Biochemist: The binder covers a proline-rich surface of loops and short helices on an AIG2-like family protein from Erythrobacteraceae.

The target's sequence is MSRFLFFYGVLIGDIAPPPVQRLLAGIGPGRPATVTGTLYAVDDPAGAHPALVAGGGTVKGMLYAAGSVDLAALDAFEGEDYARTPVVAQCGGERIEAQAYLWIAPTDGLEPIPDGDFARWLSASGRPPIGH

The starting design, a 64-residue minibinder with three helices, is REYLPYFLAFLPTASEKELEESVEYYAKELEKLEAAGNPENEEAIRRASMYYRLAQKYLDLKRQ

Structural biologist: Every structure and effect here comes from a computed model of the interface, not from measurement. The binder's first two helices meet the target's stretch from Ala16 to Leu23, while its third lies against target Pro45, Ala46 and His132. Residues are the binder's unless I assign them to the target.

Biochemist: In the first trial, do Thr13Ala and Glu43Ile damage the interface?

Structural biologist: Yes, predicted binding suffers badly. Thr13, in the first helix, hydrogen-bonds to target Arg22, and Glu43, in the third, rests against target Pro45 and Ala46. Alanine offers an arginine little side chain to meet, but the variant has no reliable pose, and either mutation could be responsible.

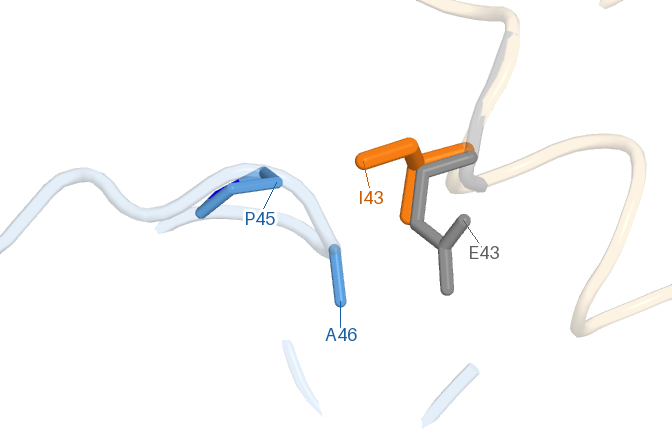
Glu43Ile near target Pro45 and Ala46, overlaid on the earlier pose, with the old side chain gray, the new one orange and target residues blue. Only one of the repeated predictions is pictured each time, with dashes for its possible hydrogen bonds; the text counts only contacts that most of the models share.

Biochemist: Compared with the starting design, does Glu43Arg with Tyr51Phe improve binding?

Structural biologist: No, predicted binding declines sharply. Arginine reverses the charge beside target Pro45 and Ala46, while phenylalanine lacks the hydroxyl that Tyr51, also in the third helix, bonds to the backbone of target His132. The model cannot place this variant with confidence, and the two effects are inseparable.

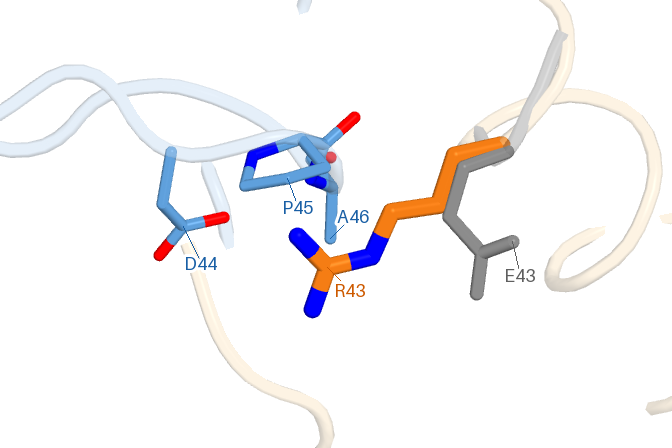
Glu43Arg near target Asp44, Pro45 and Ala46, overlaid on the earlier pose.

Biochemist: If we introduce Tyr3Thr, should we expect an improvement?

Structural biologist: No, expect a large decline. Tyr3, in the first helix, lies against target Pro17 and Gly131, and with threonine no dependable pose emerges. Aromatic rings pack well on proline, and a short, branched side chain probably cannot fill that space.

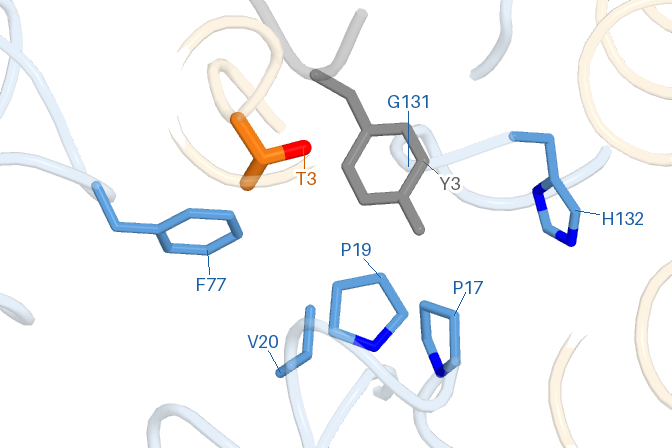
Tyr3Thr near target Pro17, Val20, Phe77 and Gly131, overlaid on the earlier pose.

Biochemist: Would Ala14Gly, Ser15Lys and Leu33Ile be worth keeping?

Structural biologist: No, modelled binding falls steeply. Loop residues Ala14 and Ser15 only graze target Arg22, while Leu33, in the second helix, sits on target Pro128. Glycine may loosen the loop, lysine may repel the arginine, or isoleucine may fit poorly. With the pose uncertain, these remain guesses.

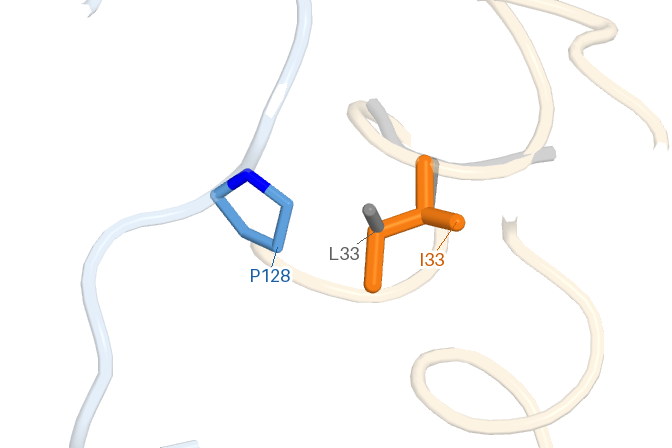
Leu33Ile beside target Pro128, overlaid on the earlier pose.

Biochemist: Is Tyr25Phe likely to gain or lose affinity?

Structural biologist: It is likely to lose a great deal. Tyr25, in the second helix, covers target Ala16, Pro17 and Pro18 and hydrogen-bonds to target His132. Phenylalanine keeps the ring yet yields no trustworthy pose, so the hydroxyl may matter in this particular design. We still have the starting sequence as the best design so far.

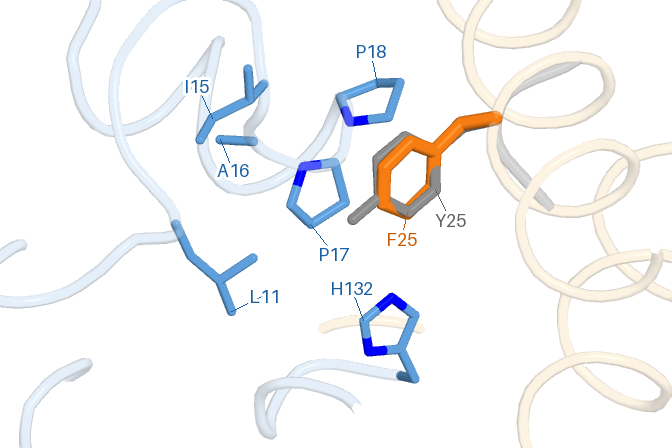
Tyr25Phe near target Ala16, Pro17, Pro18 and His132, overlaid on the earlier pose.

Biochemist: Does Glu2Asn harm the interface?

Structural biologist: No, it likely benefits binding. Glu2, in the opening loop, has no lasting contact. Asn2 hydrogen-bonds to the backbone of target Ala76, pairs backbone to backbone with target Phe77 and packs against it. A short, neutral amide seems well suited to this exposed backbone. Tyr3 also reaches target Val20, and Ala44 meets target Ala46. This becomes the best design so far.

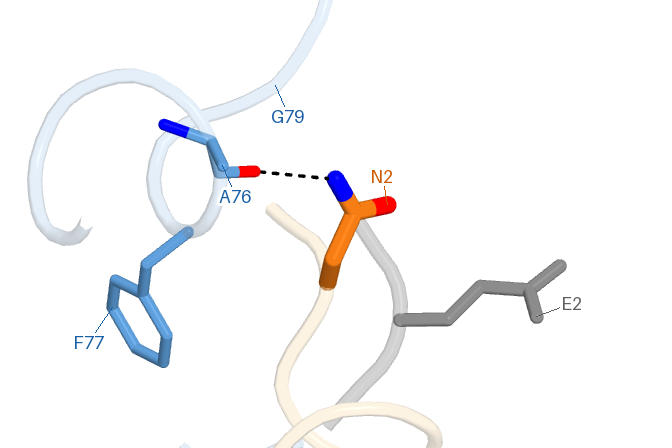
Glu2Asn beside target Ala76, Phe77 and Gly79.

Biochemist: Against that design, do Leu4Phe, Phe10Pro and Ala14Val improve binding?

Structural biologist: No, computed binding drops heavily. Leu4 makes no regular contact and Ala14 hardly any, but Phe10 spans target Pro18, Pro19 and Arg22. Proline removes that ring and tends to disrupt a helix like this first one. It is my main suspect, though the pose is unresolved and the mutations come together.

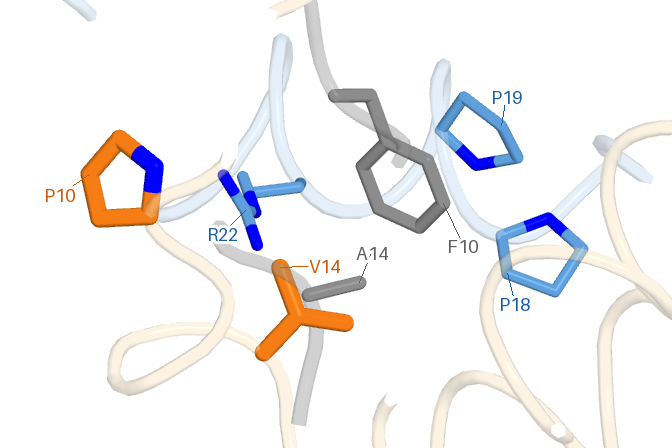
Phe10Pro and Ala14Val near target Pro18, Pro19 and Arg22, overlaid on the earlier pose.

Biochemist: Should we expect a better binder from Arg1Pro, Glu21Asp and Tyr25Phe together?

Structural biologist: Yes, improvement is expected, and the mutations carry forward. Position 1 trades a salt bridge with target Glu78 for proline packing against target His49, Phe77, Tyr82 and Ile130, a largely aromatic patch that should suit its ring. Asp21, in the second helix, stays on target Pro18. Phe25 keeps the tyrosine's packing and adds target His132. Elsewhere, Glu40 swaps a backbone hydrogen bond to target Arg127 for a salt bridge, and Asn41 loses its bond to that arginine.

Tyr25Phe fares badly alone, but in the design carrying Asn2, Tyr25 already lacks its bond to target His132, so the hydroxyl may be dispensable here. No single mutation can take the credit.

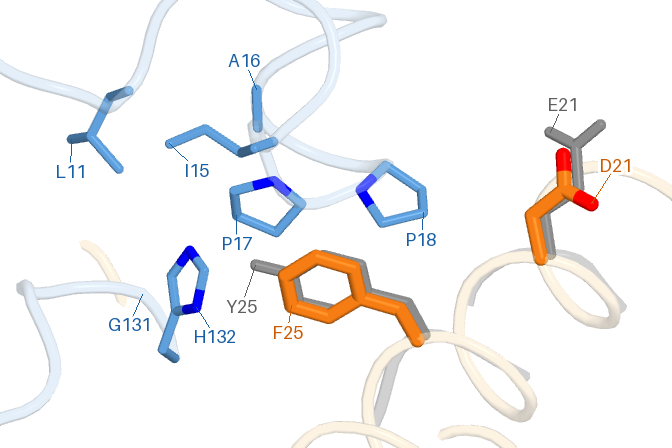
Tyr25Phe and Glu21Asp near target Ala16, Pro17, Pro18 and His132.

Biochemist: Is Glu40Lys worth adopting?

Structural biologist: Yes, predicted binding improves, so it stays. That is surprising, since this residue, in the loop before the third helix, gives up its salt bridge with target Arg127. Lys40 instead packs along the arginine and bonds to it through the backbone, while Asn41 regains hydrogen bonds to target Gly126 and Arg127. Although Arg47 loses its bonds to the target backbone at Pro45 and Ala46, a well-seated loop apparently outweighs charge pairing.

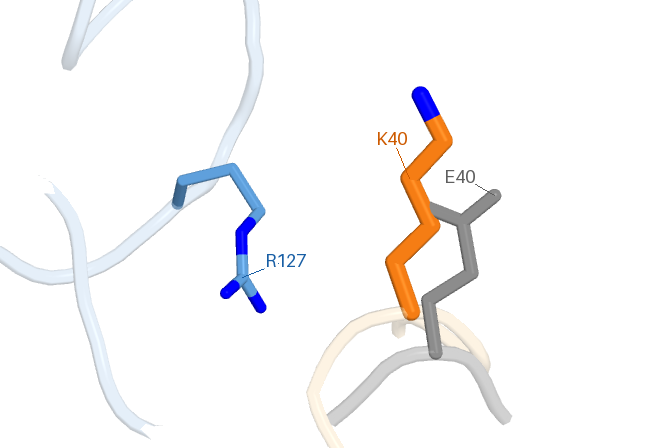
Glu40Lys beside target Arg127.

Biochemist: How do you assess the affinity with Ser22Asn, Lys40Asn and Ala44Val?

Structural biologist: A large loss is likely. Asn22, in the second helix, now packs on target Pro19, where serine makes only glancing contact, but Asn40 lets go of target Arg127. Val44, in the third helix, keeps target Pro128 and loses alanine's backbone hydrogen bond with target Pro45, perhaps through crowding. Asp21 and Phe25 also shed contacts, so the blame is hard to assign.

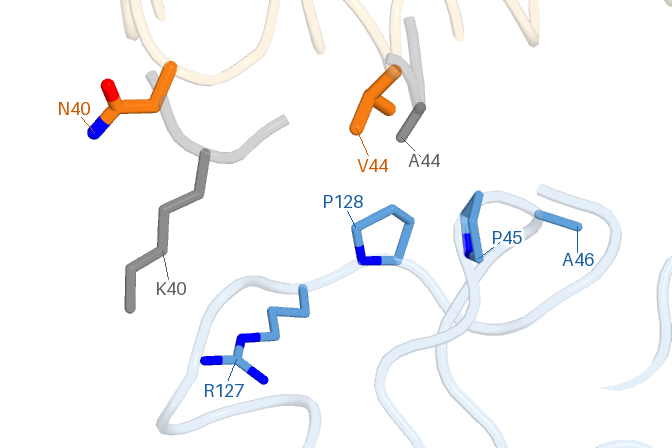
Ala44Val and Lys40Asn near target Pro45, Ala46, Arg127 and Pro128.

Biochemist: Do Tyr3Phe and Thr13Ile damage the interface?

Structural biologist: No, together they likely strengthen binding and give the best design so far. Phe3 loses target Ile130 but stays on target Pro17, Val20, Phe77 and Gly131, suggesting that the ring matters more than the hydroxyl. Ile13 keeps the backbone hydrogen bond to target Arg22 and replaces threonine's side-chain bond with packing, plausible given arginine's long hydrocarbon stem. Tyr6 also gains a bond to the backbone of target Leu23. Either mutation could drive the gain.

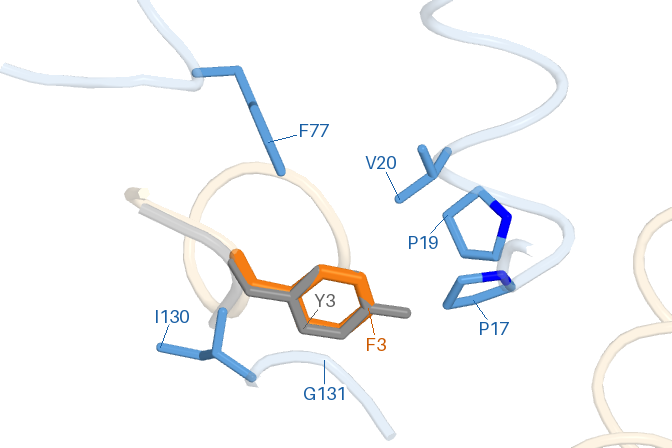
Tyr3Phe among target Pro17, Val20, Phe77, Ile130 and Gly131.

Biochemist: Does the version with Phe10Leu, Ile13Ala and Tyr51Leu bind better than that?

Structural biologist: No, it is predicted to bind far worse. Each mutation shrinks a contacting side chain: Phe10 on target Pro18, Pro19 and Arg22, Ile13 on that same arginine, and Tyr51, by now on target Gly131. Lost packing is a reasonable inference, but there is no credible pose to check.

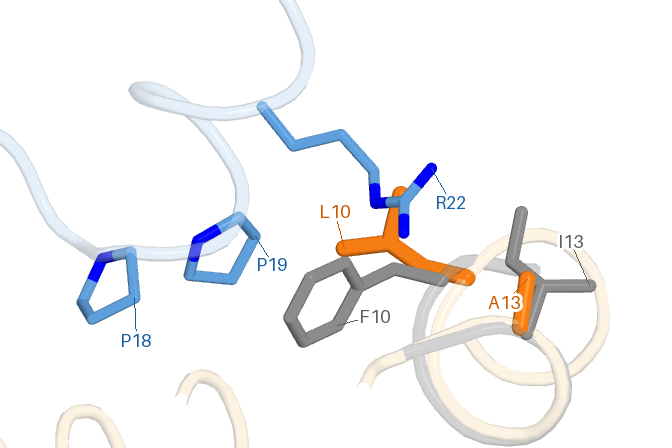
Phe10Leu and Ile13Ala near target Pro18, Pro19 and Arg22, overlaid on the earlier pose.

Biochemist: If we introduce Phe10Leu with Arg47Met, should the binder improve?

Structural biologist: No, expect a steep decline. Leucine lacks the flat face that Phe10 presents to the target's prolines, and methionine removes the charge from Arg47, which leans on target Ala46 from the third helix. The placement is again uncertain. Every variant replacing Phe10 fares badly, although none changes it alone.

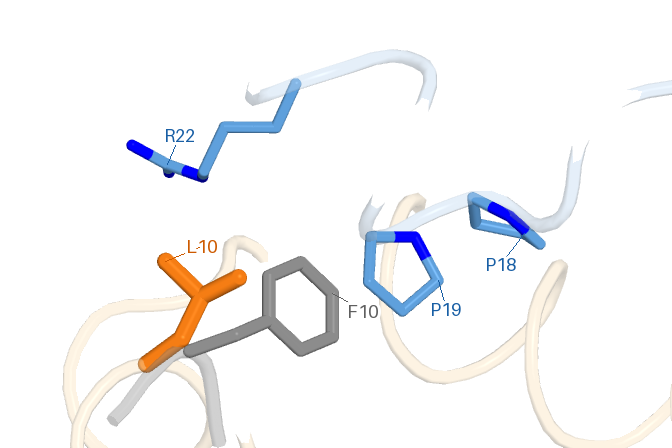
Phe10Leu near target Pro18, Pro19 and Arg22, overlaid on the earlier pose.

Biochemist: Would Ser22Gly, Asn38Trp and Arg47Lys be worth keeping?

Structural biologist: No, modelled binding is much weaker. Gly22 only brushes target Pro18 and may destabilize its helix. Trp38 loses the light touch that this loop's asparagine has on target Ser125 and Gly126, and Lys47 scarcely reaches target Ala46. Tyr6 also loses its hydrogen bonds to the target backbone at Pro19 and Leu23, hinting at a wider shift that I cannot trace to one mutation.

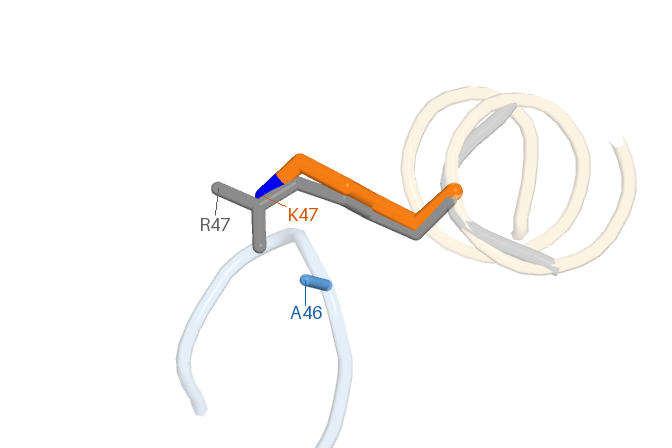
Arg47Lys beside target Ala46.

Biochemist: Is Leu54Glu likely to gain or lose affinity?

Structural biologist: Probably neither; predicted affinity holds. This third-helix position makes no persistent target contact with either side chain, which may explain the tolerance. Elsewhere, Ile13 loses its backbone bond to target Arg22 while Glu18 gains packing there. The mutation is not carried forward.

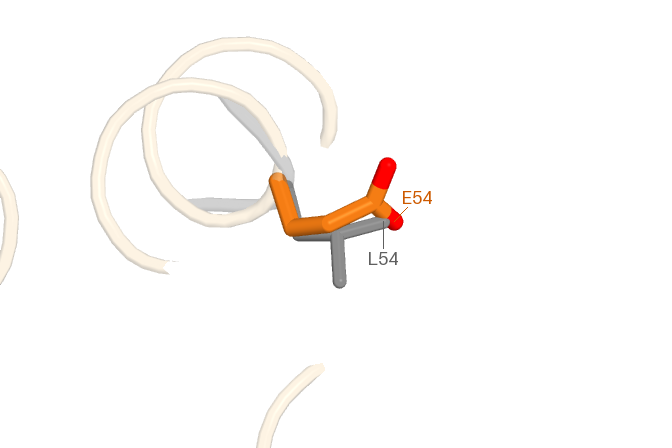
Leu54Glu, with no target residue close enough to draw.

Biochemist: Does Phe25Ile hurt the interface?

Structural biologist: Yes, binding likely suffers greatly. Phe25 reaches across target Ala16, Pro17, Pro18 and His132, whereas isoleucine retains only Pro18. Asp21, Ala44 and Tyr51 lose contacts too. Hydrophobicity alone seems insufficient where a broad ring is needed to span the site.

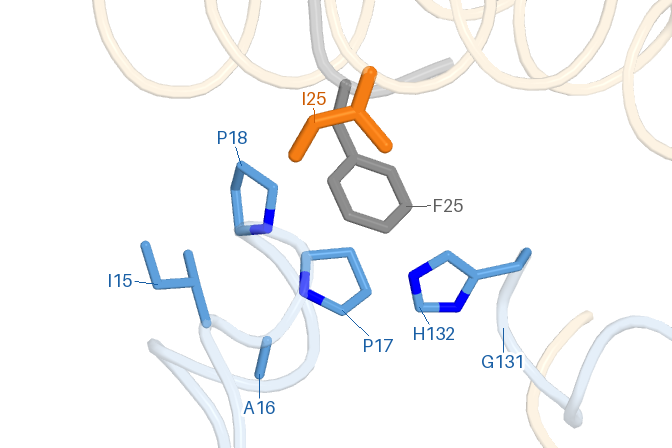
Phe25Ile near target Ala16, Pro17, Pro18 and His132.

Biochemist: Which design is best overall, and what does this target want?

Structural biologist: The best carries Arg1Pro, Glu2Asn, Tyr3Phe, Thr13Ile, Glu21Asp, Tyr25Phe and Glu40Lys. It is predicted to bind far better than the start, with a confidently modelled interface.

Its sequence is PNFLPYFLAFLPIASEKELEDSVEFYAKELEKLEAAGNPKNEEAIRRASMYYRLAQKYLDLKRQ

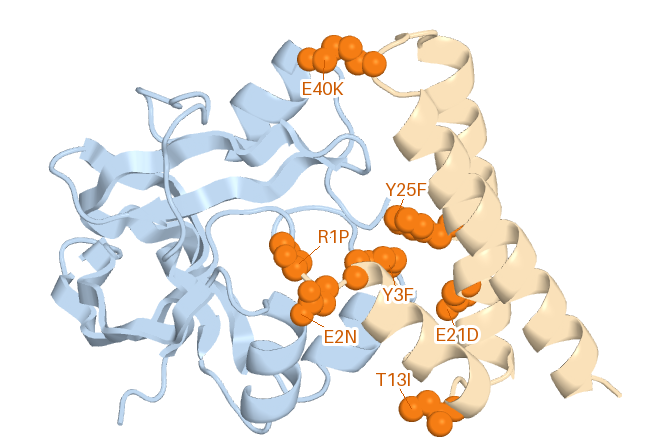
The final complex, with the target pale blue, the binder pale orange and side chains that differ from the start as orange spheres.

Structural biologist: The predictions favor aromatic rings at binder positions 3, 10 and 25, around target Pro17, Pro18 and Pro19, with Tyr6 bonding to the nearby target backbone. They favor Pro1 and Asn2 beside target Phe77, Ile13 and Glu18 against target Arg22, and Lys40 and Asn41 at target Arg127. Keeping Glu43, a small Ala44 and Arg47 by target Pro45 and Ala46, and Tyr51 by target Gly131, looks prudent, though that evidence comes only from combined mutations. Avoid replacing the rings with smaller aliphatic or polar side chains, be wary of proline or glycine within the helices, and do not assume that a salt bridge beats close packing and backbone hydrogen bonds.